Student: The target is a bacterial DUF1330 domain-containing protein.

Target sequence: MKVVNTVFPSPEQFQEFFGAPDDGPFVMVNLLKFKEKAEYPDGSEPELSGREAYARYGAVVSGLVEALGGRIRYSGAVTGLLLGEVEEMWDAVALAEYPSLAAFQAMALSPEMHAIEHHRKAGLAGQLNIRTRPALGFESHGVHNDERLWKPEQANAVN

Starting minibinder sequence: SYEEQRAETARQARELLAALKKSGKHPLYEDFLIYFSYRFQTGDITIEEMRGVIAMVRKQVAQ

This is the structural model for those sequences.
Amino acid sequence: MKVVNTVFPSPEQFQEFFGAPDDGPFVMVNLLKFKEKAEYPDGSEPELSGREAYARYGAVVSGLVEALGGRIRYSGAVTGLLLGEVEEMWDAVALAEYPSLAAFQAMALSPEMHAIEHHRKAGLAGQLNIRTRPALGFESHGVHNDERLWKPEQANAVN
Amino acid sequence: SYEEQRAETARQARELLAALKKSGKHPLYEDFLIYFSYRFQTGDITIEEMRGVIAMVRKQVAQ
């Protein structure tokens, strides 16, 4: 099984992802690999880490997500792999909830996103960005009352 | 020249987007063009890649 991390969707991926039905709330799983050193186009800040550059993006984009009615449900550093193999291990995981495909798309095209995207490009070596439908644990739409078999403990906010 | 080809590609993308906005029939492809035109403006995709995007949109909206 080959994994290819990228920074931007291909035209075909964009068409397939945004052409799908808008089924309401969803969670994006972000599997993030950072550059060792930030790579800004003007060559500025050559000693800044990729993680630190990405954090500049993350600090602002979390507010954009909240303004749309979404939220960052989880963020954590990868500290180990119990089983399985990948050619390159990811550095961090983030779970971002959006109220709709339309809201996510509007954010992705917004001037506010464009204003901070250079920090993401400078810091991110690549990622997988995976759409999921909530079923258990978080704010799951359409789930019957009290059908949770397993519920995450109270999570600390990570910002 | 490279700069002339780049400017012509950008012009074609703007012209196609204007036509899609006028028709209003293809909101997905309006957003598609907006996104990849931004990628082109910032240098994240090549002239050839952007031409491919334009051709893909033209083909799809002609169906």

Every structure and binding outcome here is computed rather than measured.

What does the binder mutation R39I do?

Tutor: Arg39, in the binder's second helix, rests against the target's Phe8 and forms a salt bridge with its Glu117. The mutant is a far poorer predicted binder, with no reliable placement on the target. Isoleucine probably lacks the reach and polar tip that suit this spot.

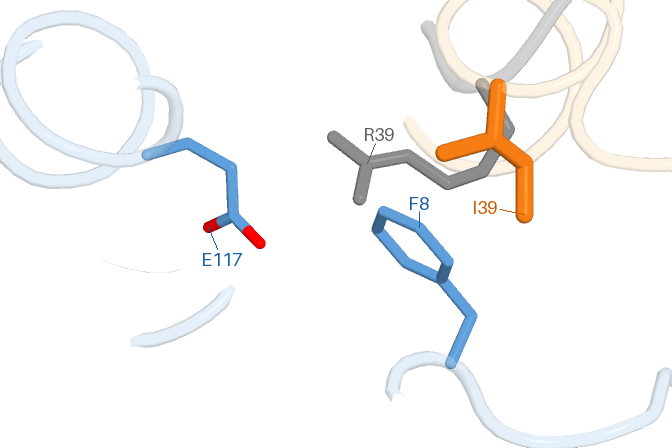
R39I beside target Phe8 and Glu117, with the old side chain gray, the new one orange and target residues blue. These views use one predicted model apiece and draw its polar contacts as dashes; the discussion ignores those that don't recur across predictions.

Student: And a polar residue there, R39T?

Tutor: This replaces the same arginine against target Phe8 and Glu117. Predicted affinity is again far lower, and no convincing complex emerges. Polarity alone seems no substitute for a long, charged side chain, so Arg39 stays.

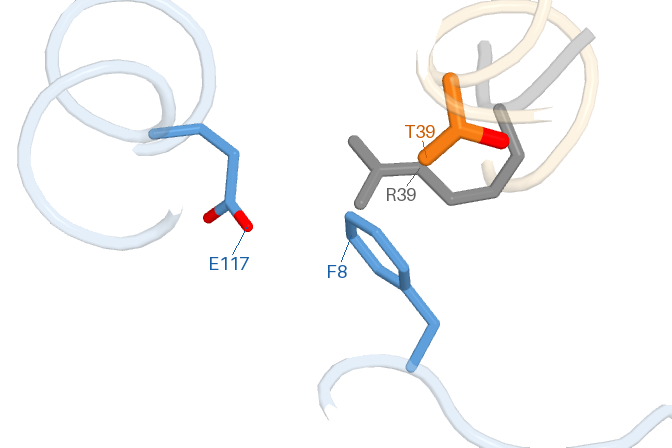
R39T with target Phe8 and Glu117.

Student: What about V61L, in the third helix?

Tutor: Val61 has no lasting contact with the target. The prediction is essentially unchanged. Leucine finds no steady partner either, so the starting design remains the parent.

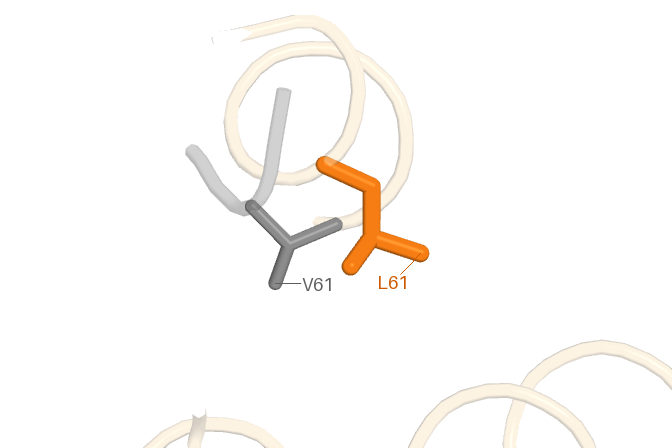
V61L, with no target residue near enough to draw.

Student: How does D31A fare?

Tutor: Asp31, in the second helix, hydrogen-bonds to target Gln105 and touches Leu109. The mutant greatly outperforms the parent in silico and takes its place. Ala31 sits against Gln105, while binder Met56 loses contact with target Glu12. Holding a charge beside a nonpolar leucine may cost more in lost hydration than the hydrogen bond repays, and alanine also favors a helix.

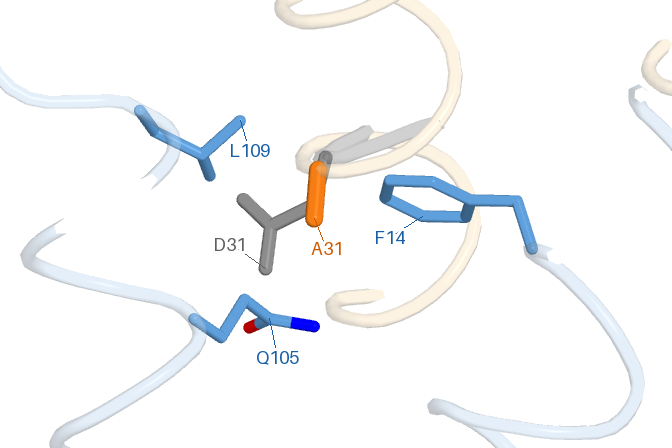
D31A with target Phe14, Gln105 and Leu109.

Student: With Ala31 in place, what does Y35M do?

Tutor: Tyr35, one helical turn along, lies against target Pro9, Phe14 and Leu109. The predicted effect is strongly negative, and the binder's position becomes uncertain. Methionine is hydrophobic, but its flexible chain probably cannot fill this patch as a broad ring does.

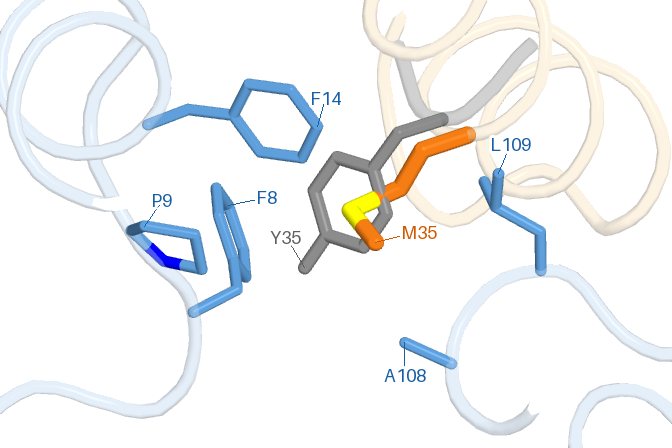
Y35M among target Phe8, Pro9, Phe14, Ala108 and Leu109.

Student: What happens with F32W?

Tutor: Phe32, in the second helix, contacts target Pro11, Phe14 and Gln15. This mutant is inferior by the score. Tryptophan keeps Phe14 and Gln15 but loses Pro11, which binder Ile45 and Glu49 now touch, and binder Ala31 reaches target Leu109. Meanwhile, binder Leu28 leaves target Phe18 and Gly19, and binder Tyr29 loses its hydrogen bond to Gln15. The larger ring seems to shift the helix out of its seat.

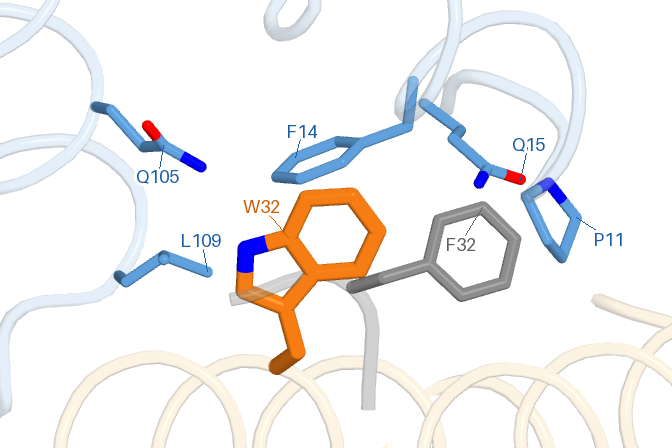
F32W with target Pro11, Phe14, Gln15, Gln105 and Leu109.

Student: And D44I, in the loop after the second helix?

Tutor: Asp44 touches target Phe8 and forms a salt bridge with Lys121. Predicted affinity is much lower, and there is no dependable bound arrangement. Isoleucine cannot pair with the lysine and may also suit the loop's shape poorly.

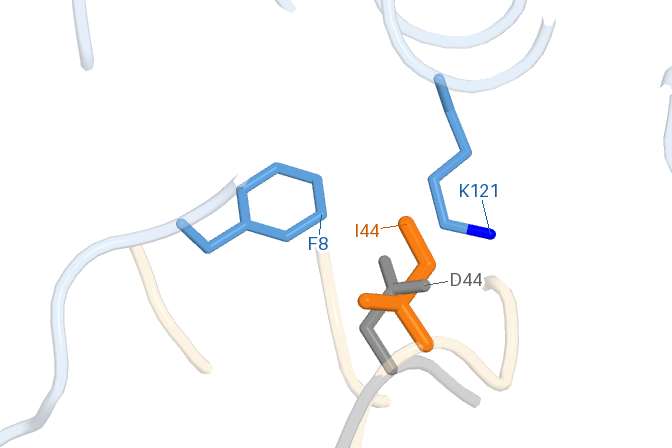
D44I beside target Phe8 and Lys121.

Student: What does I34V change?

Tutor: Ile34, in the second helix, leans on target Leu109. The mutant is level with the parent by the score. Valine keeps that contact, suggesting that the extra carbon matters little. The parent retains Ile34.

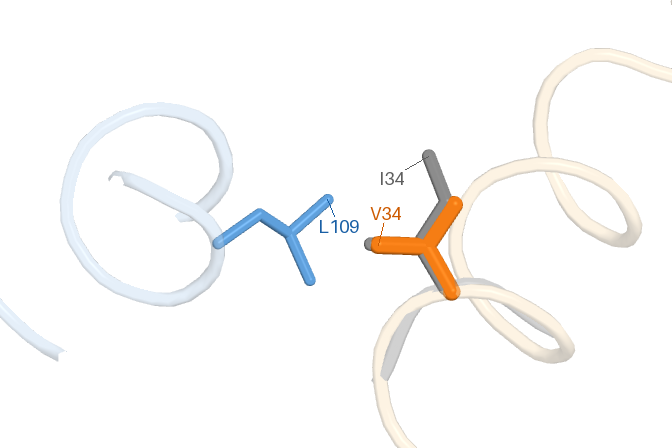
I34V next to target Leu109.

Student: Back at position 35, what about Y35V?

Tutor: This removes the ring lying against target Pro9, Phe14 and Leu109. The mutant underperforms badly in silico and cannot be placed with confidence. Neither valine nor methionine replaces tyrosine, which suggests that the patch needs a large, flat side chain.

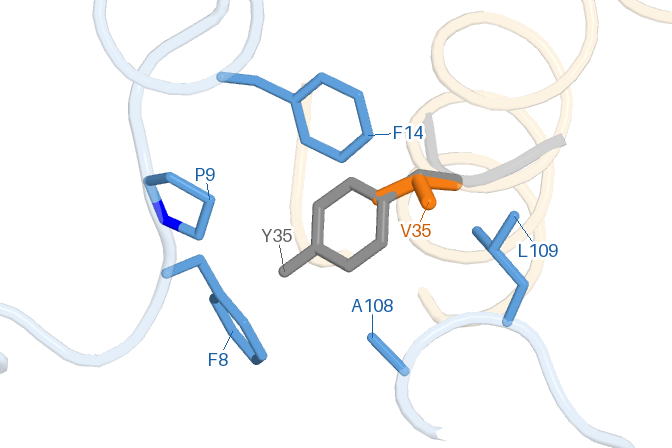
Y35V laid onto the parent's pose, with target Phe8, Pro9, Phe14, Ala108 and Leu109.

Student: How does F32T compare?

Tutor: The parent still has Phe32 against target Pro11, Phe14 and Gln15. The mutant is a better predicted binder and becomes the parent. Thr32 touches Phe14 and hydrogen-bonds to Gln15, while binder Leu28 gains packing against Gln15 and binder Asp44 against target Lys121. Given the tryptophan result, a smaller side chain may let the helix settle more comfortably.

Some polar contacts disappear: the hydrogen bonds from binder Tyr29 to Gln15 and from binder Tyr38 to the target's His114 backbone, and Arg39's salt bridge to target Glu117. That bridge alone is therefore unlikely to explain the arginine's importance.

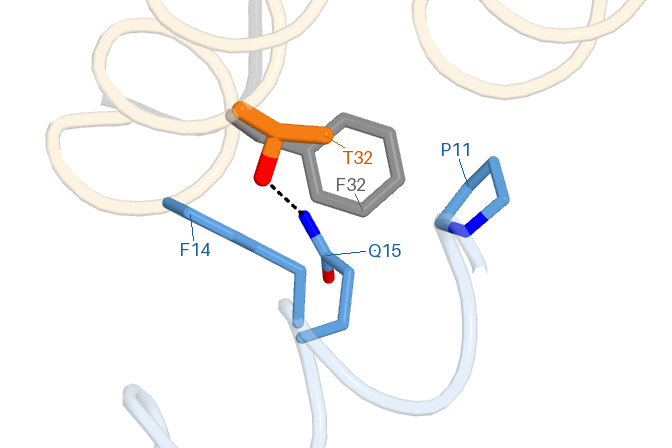
F32T with target Pro11, Phe14 and Gln15.

Student: On this parent with Ala31 and Thr32, what does Y29F do?

Tutor: Tyr29, in the second helix, now simply rests on target Gln15. The predicted effect is neutral. Phenylalanine makes the same contact, so the hydroxyl appears dispensable, but the mutation is not carried forward.

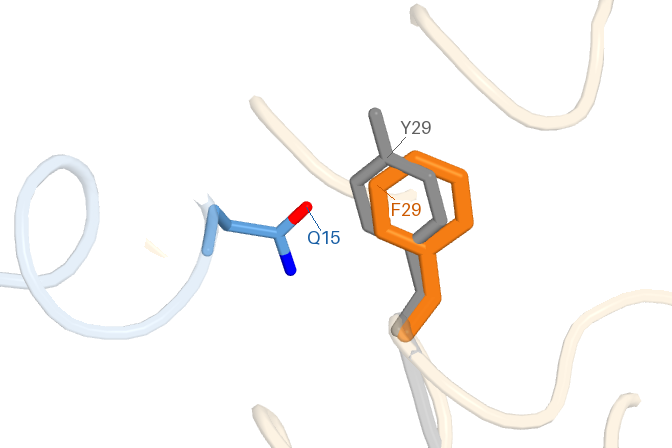
Y29F beside target Gln15.

Student: And V53Y?

Tutor: Val53 reaches target Pro11 from the third helix. Predicted affinity is lower. Tyrosine keeps Pro11 and hydrogen-bonds to target Gln15, while binder Thr32 loses its own bond to Gln15 and instead presses against both residues. Binder Ala31 also loses a contact with target Phe14. The added bulk probably disturbs the neighboring helix's fit.

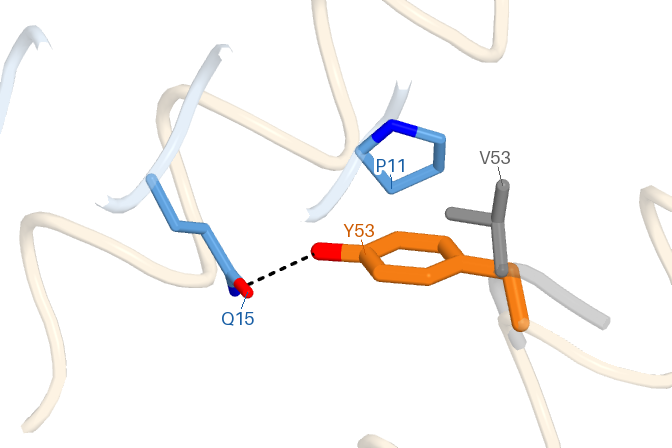
V53Y with target Pro11 and Gln15.

Student: What about Q41D, late in the second helix?

Tutor: Gln41 only grazes target His114. The mutant performs about like the parent in silico. Aspartate makes no persistent target contact, so it presumably has little to act on, and Gln41 stays.

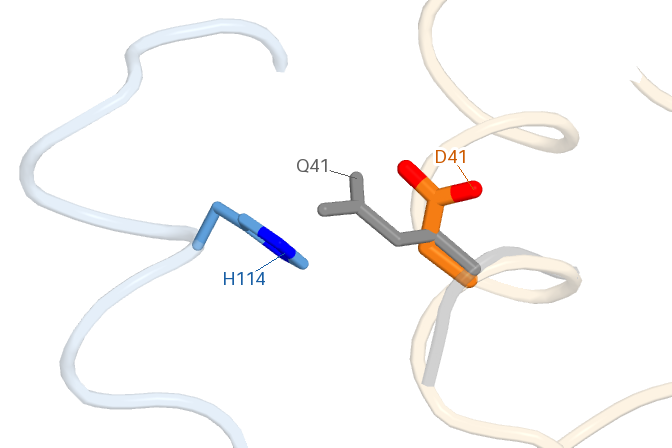
Q41D near target His114.

Student: How does Y38R turn out?

Tutor: Tyr38, also in the second helix, lies against target His114. Predicted affinity hardly moves, and the parent stands. Arginine keeps that contact and hydrogen-bonds to the backbone of target Leu109 and Ser110. Binder Phe36 gains target Pro9, while binder Leu28 loses target Gly19. The contacts don't explain why the new bonds bring no benefit.

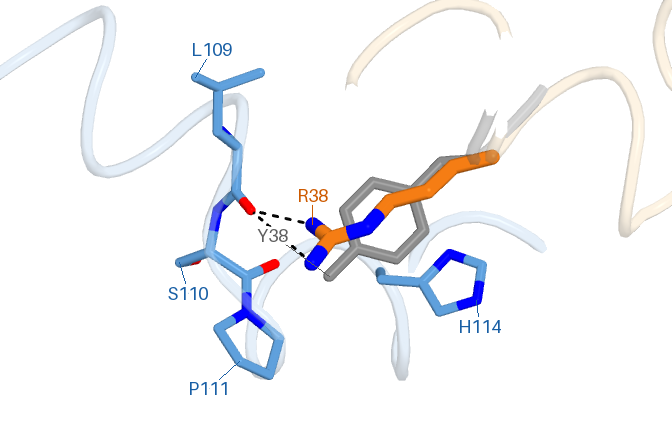
Y38R with target Leu109, Ser110, Pro111 and His114.

Student: What does A7E do in the first helix?

Tutor: Ala7 has no regular partner on the target. The mutant is an equivalent predicted binder and is not kept. Glutamate finds no partner either, probably because it lies too far from the interface.

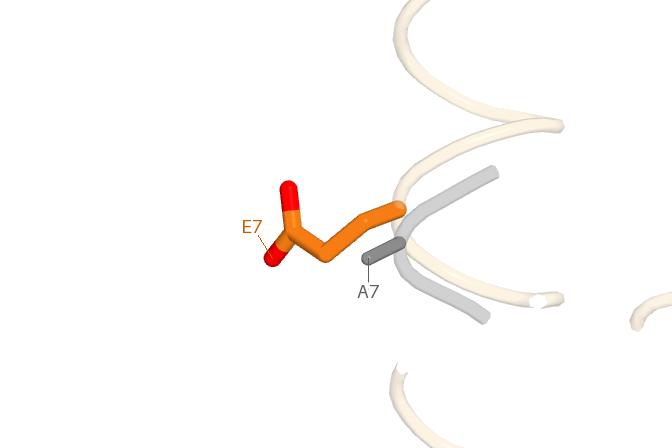
A7E, with no target residue close enough to show.

Student: And T32I?

Tutor: Thr32 touches target Phe14 and hydrogen-bonds to Gln15. The two designs are comparable by the score, so threonine stays. Isoleucine lies against both residues. Binder Tyr29 regains its bond to Gln15 and binder Ala31 touches target Leu109, while binder Leu28 leaves Gln15. Threonine and isoleucine both branch near the backbone and are smaller than the aromatics, so shape may matter more than threonine's hydrogen bond.

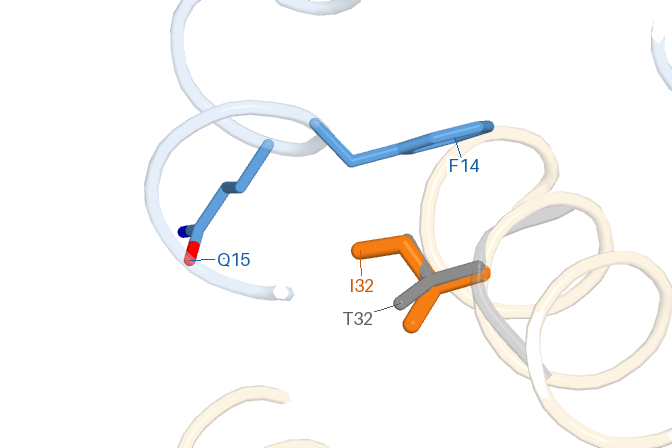
T32I beside target Phe14 and Gln15.

Student: What happens with T42D?

Tutor: Thr42, at the end of the second helix, just brushes target His114. The predicted effect is positive, and the mutation is kept. Asp42 both rests against His114 and hydrogen-bonds to it. Elsewhere, target Gln15 gains packing from binder Thr32 and a hydrogen bond from binder Gln60, but loses contact with Tyr29. A carboxylate can accept a hydrogen bond from histidine, and the neutral Q41D result suggests that placement matters more than added negative charge.

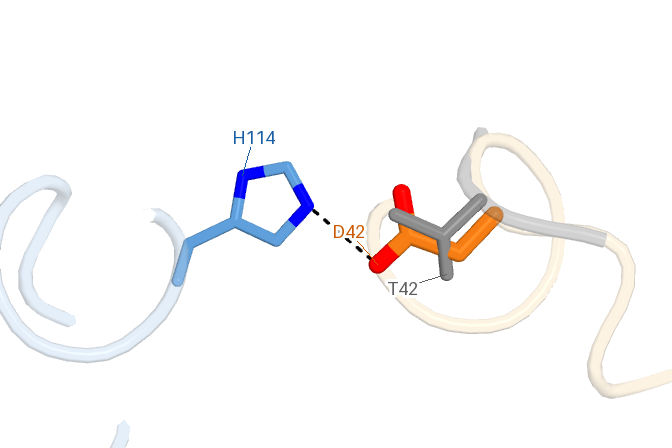
T42D with target His114.

Student: Which design ranks highest overall?

Tutor: The one carrying D31A, F32T and T42D. It is a far better predicted binder than the start, with a confidently modelled interface.

Its sequence is: SYEEQRAETARQARELLAALKKSGKHPLYEATLIYFSYRFQDGDITIEEMRGVIAMVRKQVAQ

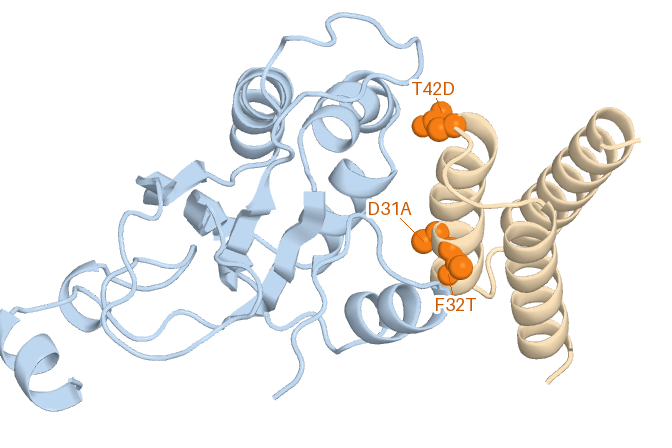
The whole final complex, with the target pale blue, the binder pale orange and side chains that differ from the start as orange spheres.

Student: So what does this target want from a binder?

Tutor: The predictions favor an interface carried by the second helix and the following loop. They favor a broad ring at binder position 35 against target Pro9, Phe14 and Leu109, a long arginine at 39 against target Phe8, and aspartate at 44 beside target Lys121. They also prefer a small, uncharged alanine at 31, a compact branched residue at 32 near target Phe14 and Gln15, and a hydrogen-bond acceptor such as aspartate at 42 facing target His114.

Binder Leu28 covers target Gln15, Phe18 and Gly19, and binder Phe36 covers target Ser10, Pro11 and Phe14, though no mutant tests either. Binder positions 7, 29, 34, 38, 41 and 61 each tolerate the one substitution tried.

The predictions argue against tryptophan at 32, tyrosine's bulk at 53, losing the ring at 35, and short, uncharged branched residues at 39 or 44. An extra hydrogen bond is no guarantee of higher predicted affinity, so judge it together with the fit around it.